A nanobody against an MmcQ/YjbR family protein

The nanobody covered a mixed surface on its target, an MmcQ/YjbR family DNA-binding protein from Bacteroidales. Loops rich in aromatic side chains lay beside strands and a helical stretch bearing lysine and arginine. All structures and binding outcomes described here were computed, and none was measured.

Target sequence: MVIFTESLNIEEVRDYCLAKPFVTEDMPFGDGYVTFRIAGKIFCCLPLARGRIVQLKWNPDEFDDVVETYSYVCQAWHWHKRHMIQFDFDESPIPDSVVQMLIDRSYQYVKGRLTKRQKAELGL

Starting nanobody: QVQLQESGGGLVQAGGSLRLSCAASGRTFSINVMGWFRQAPGKEREFVATIYLSNDNIYYTDSVKGRFTISRDNAKNTVYLQMNSLKPDDTAVYYCAASDSPYADYNDPVDYDYWGQGTQVTVSS

Structure prediction before any mutation:
């Protein structure tokens, strides 16, 4: 499936998130933050009013590694905890494969933290 | 540092009501989200109700909608959970939780920075 002939944009990130199993989209904060959830838990946020930024839920045990490996990844704004990372397409070109990998790792992290009941309901 | 203290738990007959309170103390100016979780014996902690303090957006888990009401004091250091039409399935330890982030996921415990010790609610049939 070839959908990207240029750098990923915010709309393509949205589509990538929505294509994953069990993903829903909502705006729980009322200020232009679009969120993507697996079984009701957020793994990705797009703060549309603030720029071309992607924020991803992240395993805090892996935070130092990801920010050291990718110079364009940092702690997410308004999140003073190591539970969210972000990157900004306006500050650095980012390879499509890295964007997708970071989204995938975020999705898998949150999926792994679903309750036993939630996993059973989804056949996981 | 923020400290959360729950009160108002107890034993009640099915169909009855209880009102839980959670008083926050310490550096409370940093709190942007407050909510309630519960944990029944042998089960995982689950989301009940949350209020976002900046805009008063309120979210409930489906099983309590129409029965439970979260509210806050005008002083903004205390939240309440009014629990009506209680059922035996509501029996649990109820925990108050709070987050410094205005963007905490209301139903994800890892997004809450501060937790109370819990208050037992027991609903007899």
């Amino acid at each position: 499936m070839v959908i990207f002939t240029e750098s990923l944009n915010i709309e393509e990130v949205r589509d990538y998130c929505l294509a994953k199993p069990f993903v829903t989209e909502d705006m729980p904060f009322g200020d232009g933050y679009v969120t993507f959830r697996i079984a009701g838990k957020i793994f990705c946020c797009l703060p549309l009013a603030r720029g071309r930024i992607v924020q991803l839920k992240w395993n805090p045990d892996e935070f130092d590694d990801v920010v050291e490996t990718y110079s364009y990844v940092c702690q997410a704004w308004h999140w003073h905890k190591r539970h969210m990372i972000q990157f900004d397409f306006d500050e650095s070109p980012i390879p499509d494969s890295v964007v997708q990998m970071l989204i995938d790792r975020s999705y898998q992290y949150v999926k792994g933290r679903l309750t036993k009941r939630q996993k059973a309901e989804l056949g996981l | 540092q923020v400290q959360l203290q729950e009160s108002g738990g107890g034993l009640v007959q099915a169909g009855g009501s209880l009102r839980l309170s959670c008083a926050a103390s310490g550096r409370t100016f940093s709190i942007n989200v407050m909510g309630w979780f519960r944990q029944a014996p042998g089960k995982e902690r689950e989301f009940v109700a949350t209020i976002y303090l900046s805009n008063d957006n309120i979210y409930y888990t489906d099983s309590v909608k129409g029965r439970f009401t979260i509210s806050r004091d005008n002083a903004k250091n205390t939240v309440y959970l009014q629990m009506n039409s209680l059922k035996p399935d509501d029996t649990a330890v109820y925990y108050c939780a709070a987050s410094d982030s205005p963007y905490a996921d209301y139903n994800d415990p890892v997004d809450y920075d501060y937790w109370g010790q819990g208050t037992q609610v027991t609903v007899s049939s």

Numbering runs sequentially along each chain and follows no antibody scheme. Each mutant was made from, and compared with, the best design so far.

For D111->L, in the binder's CDR3 loop, predicted binding was far lower. The aspartate had formed a salt bridge with target K57, which leucine cannot make. The mutant could not be placed reliably on the target, so its contacts were unknown.

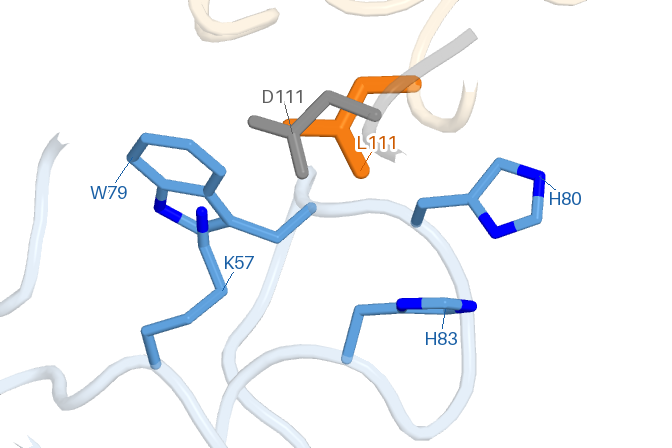
Binder D111->L, with the old side chain gray, the new one orange, and target K57, W79, H80 and H83 blue. Here and below, any dashes link polar atoms that lie close in one sampled model; a bond that most other predictions lack is treated as absent in the text.

The D111->E mutant looked like a large step backward in the model. Glutamate kept the salt bridge with target K57, but binder D108 lost its hold on target K41 and K57, and binder V110 lost its backbone hydrogen bond to target H83. The longer side chain probably preserved its own pairing at its neighbours' expense.

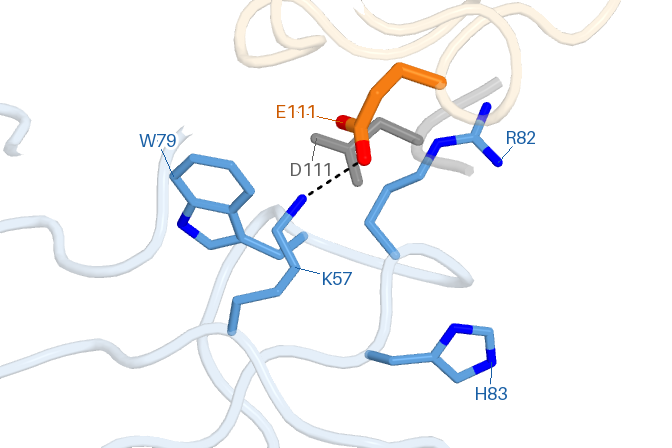
Binder D111->E with target K57, W79, R82 and H83.

The predicted outcome of Y59->D, in CDR2, was a loss of binding. Tyrosine had rested against target P28 and hydrogen-bonded to its backbone, whereas aspartate found no lasting partner, perhaps for lack of reach. New contacts from binder S101 and P102 did not compensate.

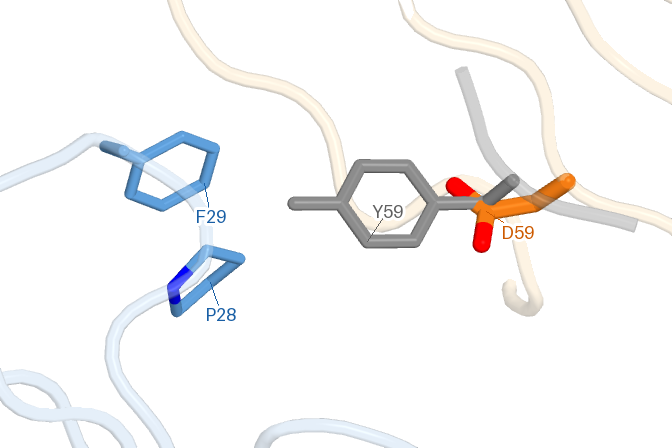
Binder Y59->D beside target P28 and F29.

For Y103->S, in CDR3, computed binding was lower. Tyrosine had nestled among target F29, Y33, H78 and W79 and hydrogen-bonded to target R50. Serine retained only the packing against F29 and W79, suggesting that it was too small to fill this aromatic cluster.

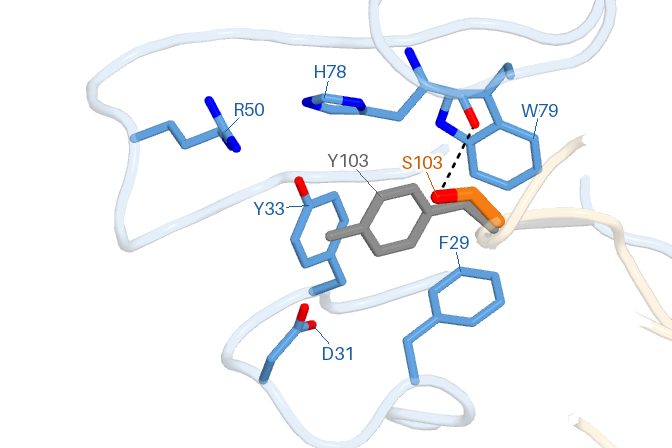
Binder Y103->S with target F29, Y33, R50, H78 and W79.

The Y103->D mutant looked like a step backward in predicted binding. Aspartate lay against target F29, Y33 and W79 and hydrogen-bonded to Y33, but lost target H78 and R50. Placing a charge among aromatic rings probably cost more than the new bond repaid.

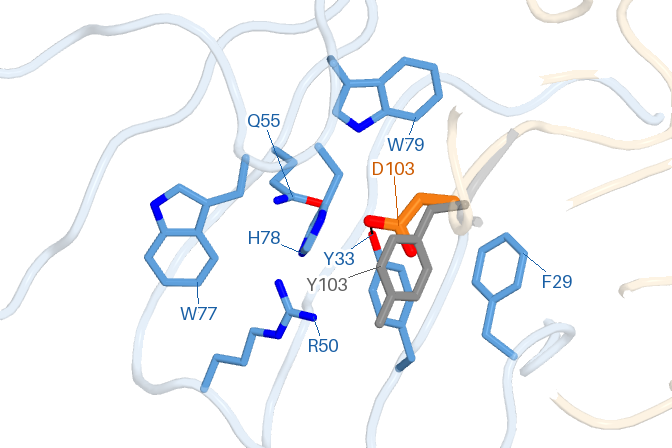
Binder Y103->D among target F29, Y33, H78 and W79.

The modelled result of D105->I, in CDR3, was a large loss of binding. Aspartate had formed a salt bridge with target R37 and lain against target I42, hydrogen-bonding to its backbone. An isoleucine side chain can offer packing but none of this polar chemistry, and no dependable bound arrangement emerged.

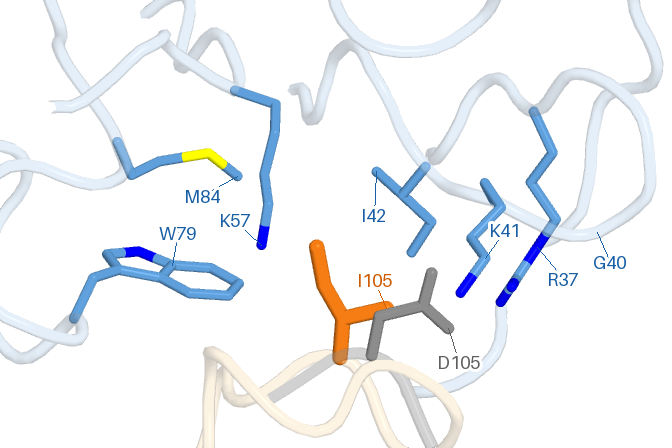
Binder D105->I with target R37, G40, K41 and I42.

For V110->A, in CDR3, expected binding was lower. Valine had leaned on target R113 while its backbone hydrogen-bonded to target H83. Alanine only grazed them, and binder D108 lost its packing against target K41, so the bulk of valine may have helped to seat this part of the loop.

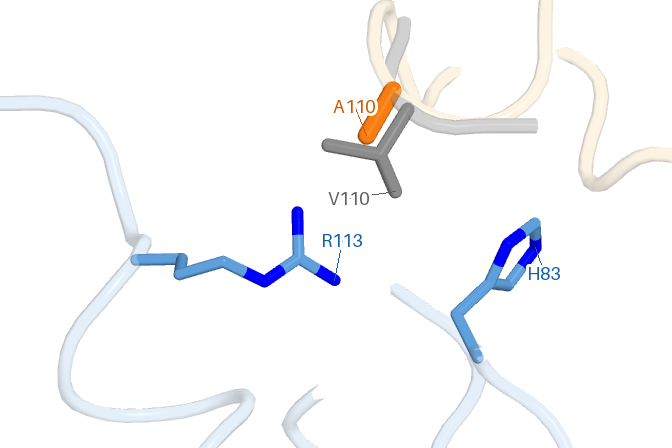
Binder V110->A with target H83 and R113.

The Y103->L mutant looked like an improvement in the prediction and was carried forward. Leucine gave up the hydrogen bond to target R50 but kept the packing against target F29, Y33, H78 and W79, and its backbone now bonded to that of H78. Nearby, binder P102 settled against target H78, while binder S101 met target W79 and hydrogen-bonded to the backbone of target H80. Unlike serine or aspartate, leucine apparently filled the cluster, and its compactness may have let the loop fit more closely than tyrosine had.

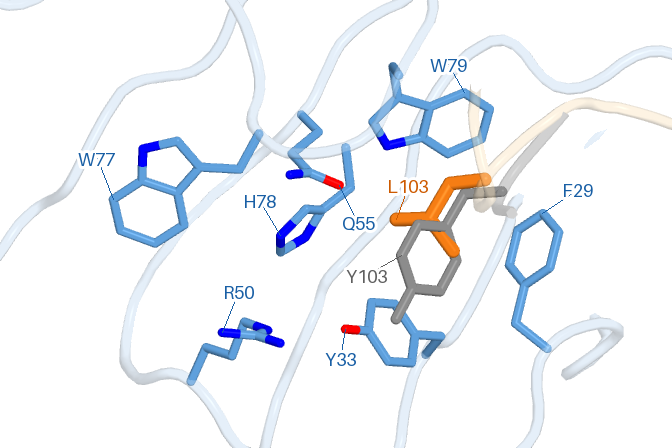
Binder Y103->L with target F29, Y33, R50, H78 and W79.

The computed outcome of P102->A, in CDR3, was essentially no change, and proline stayed. It had rested on target H78, whereas alanine only brushed target F29 and H78. That packing therefore seemed to contribute little by itself.

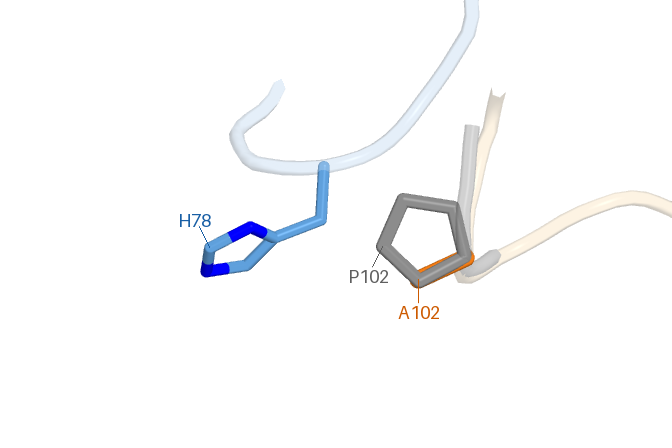
Binder P102->A beside target H78.

For N57->R, in CDR2, predicted binding was higher, and the substitution joined Y103->L in the best design so far. Asparagine had made only glancing contact with target P28, and arginine merely skimmed target P28, F29 and G30. These contacts did not explain the gain.

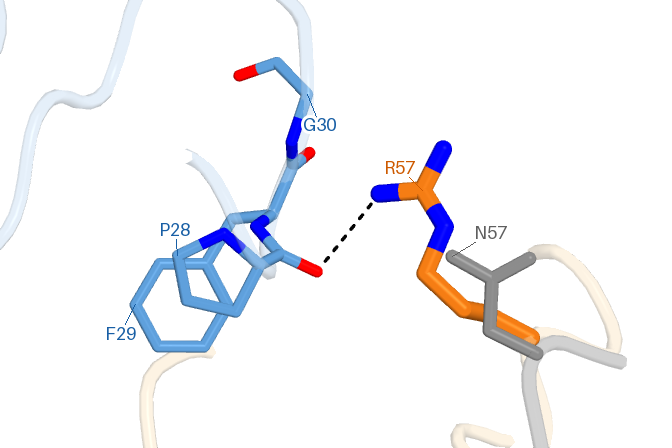
Binder N57->R with target P28, F29 and G30.

The Y59->M mutant looked like a setback for modelled binding. The packing and hydrogen bond between tyrosine and target P28 disappeared, and methionine made no persistent contact in their place. Hydrophobicity and length alone seemed insufficient here.

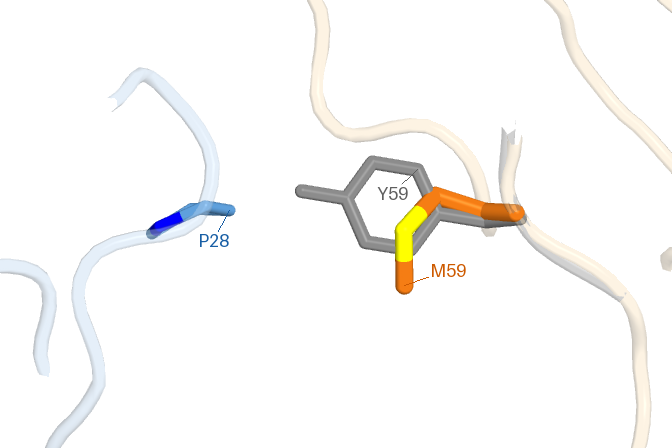
Binder Y59->M beside target P28.

The predicted effect of D108->S, in CDR3, was a large loss of binding. Aspartate had lain against target K41 and formed salt bridges with target K57 and R113, while serine scarcely reached K41. Hydrogen bonds from binder E44, S101 and L103 to the target backbone also vanished, suggesting that this charge steadied the wider interface.

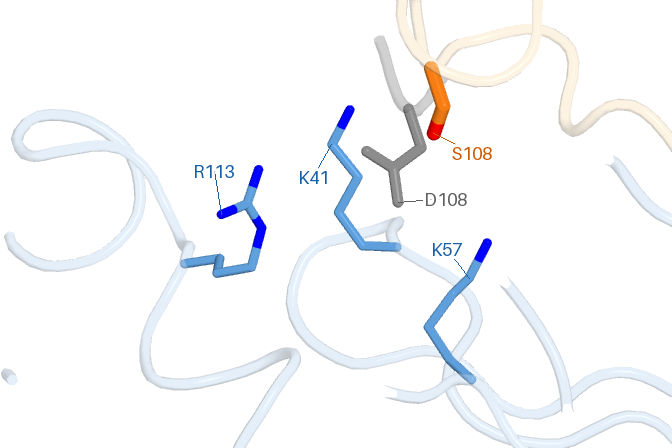
Binder D108->S with target K41, K57 and R113.

For D105->L, computed binding was far lower. Like isoleucine, leucine could not reproduce the salt bridge to target R37 or the hydrogen bond to target I42, and the mutant's position on the target was uncertain. Together these substitutions pointed to a need for aspartate's polar interactions.

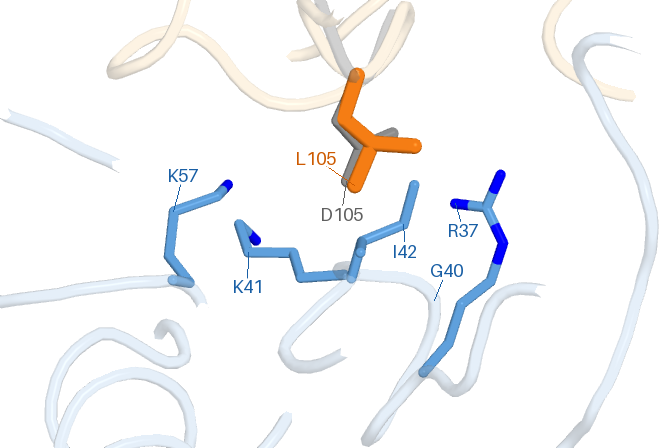
Binder D105->L, overlaid on the earlier design's pose, with target R37, G40, K41, I42 and K57.

The D113->Q mutant, altered in CDR3, looked like an improvement in predicted binding, and glutamine was kept. Aspartate, paired with target K81 at the start, was by this stage hydrogen-bonded to target H80. Glutamine packed against that histidine instead. The backbone hydrogen bond of binder V110 moved from target H83 to H80, and binder Y106 gained contact with target P28, although binder E44 and S101 gave up hydrogen bonds. The benefit may have come from this rearrangement as a whole.

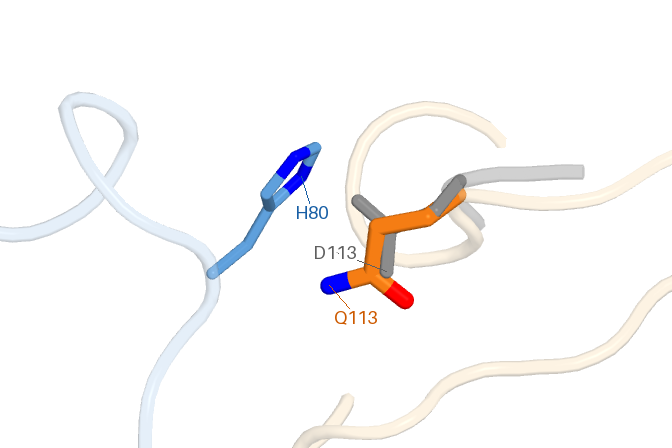
Binder D113->Q beside target H80.

The modelled outcome of Y59->K was no appreciable change, and tyrosine was retained. Lysine lost the hydrogen bond to target P28 but still lay against it, while binder D100 and S101 gained contacts with target H80 and binder V110 lost its bond there. Aspartate and methionine had both let go of P28, so the packing plausibly mattered more than the hydrogen bond.

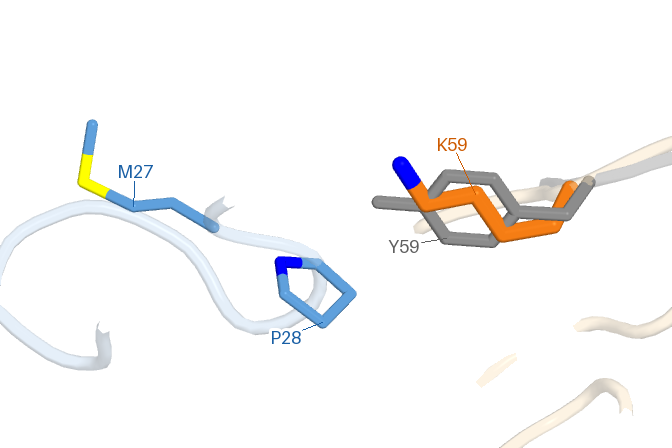
Binder Y59->K with target M27 and P28.

For Y106->I, in CDR3, expected binding was lower. Tyrosine had lain against target P28 and R37, but isoleucine held neither, and binder Y59 also lost its packing on P28. The shorter, branched side chain probably could not span the same gap.

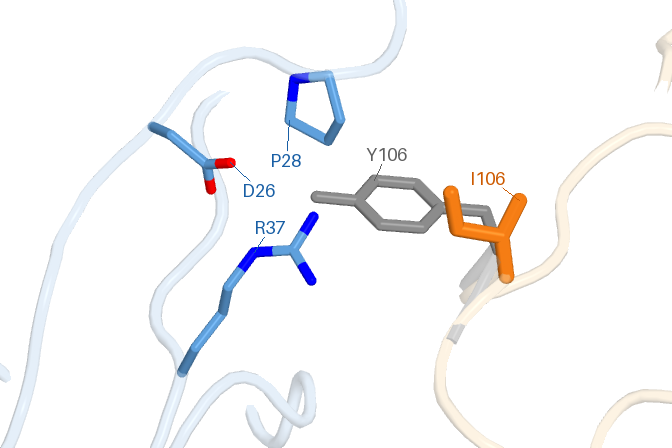
Binder Y106->I with target D26, P28 and R37.

The best design overall carried N57->R, Y103->L and D113->Q. It was predicted to bind far better than the starting nanobody, and its interface was modelled with confidence.

Final nanobody: QVQLQESGGGLVQAGGSLRLSCAASGRTFSINVMGWFRQAPGKEREFVATIYLSNDRIYYTDSVKGRFTISRDNAKNTVYLQMNSLKPDDTAVYYCAASDSPLADYNDPVDYQYWGQGTQVTVSS

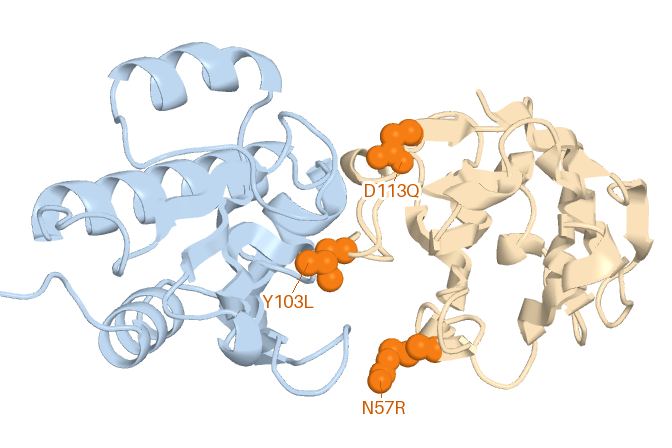
The final complex, with the target pale blue, the binder pale orange, and the side chains changed by N57->R, Y103->L and D113->Q as orange spheres.

The predictions favored a binder that met the target's basic residues with CDR3 aspartates: D105 against target R37, D108 against target K57 and R113, and D111 against target K57. The largest predicted losses came from removing these charges or from lengthening D111 to glutamate, making those the first substitutions to avoid. In the target's aromatic cluster, the predictions preferred a compact hydrophobic leucine at binder position 103 and disfavored small polar or acidic side chains.

Around this core, they favored valine over alanine at binder position 110, tyrosine over isoleucine at 106, and a side chain at 59 that stayed against target P28, as tyrosine and lysine did and aspartate and methionine did not. Neutral glutamine at binder position 113, facing target H80, and arginine at binder position 57 were also preferred, although the structural reasons were less clear.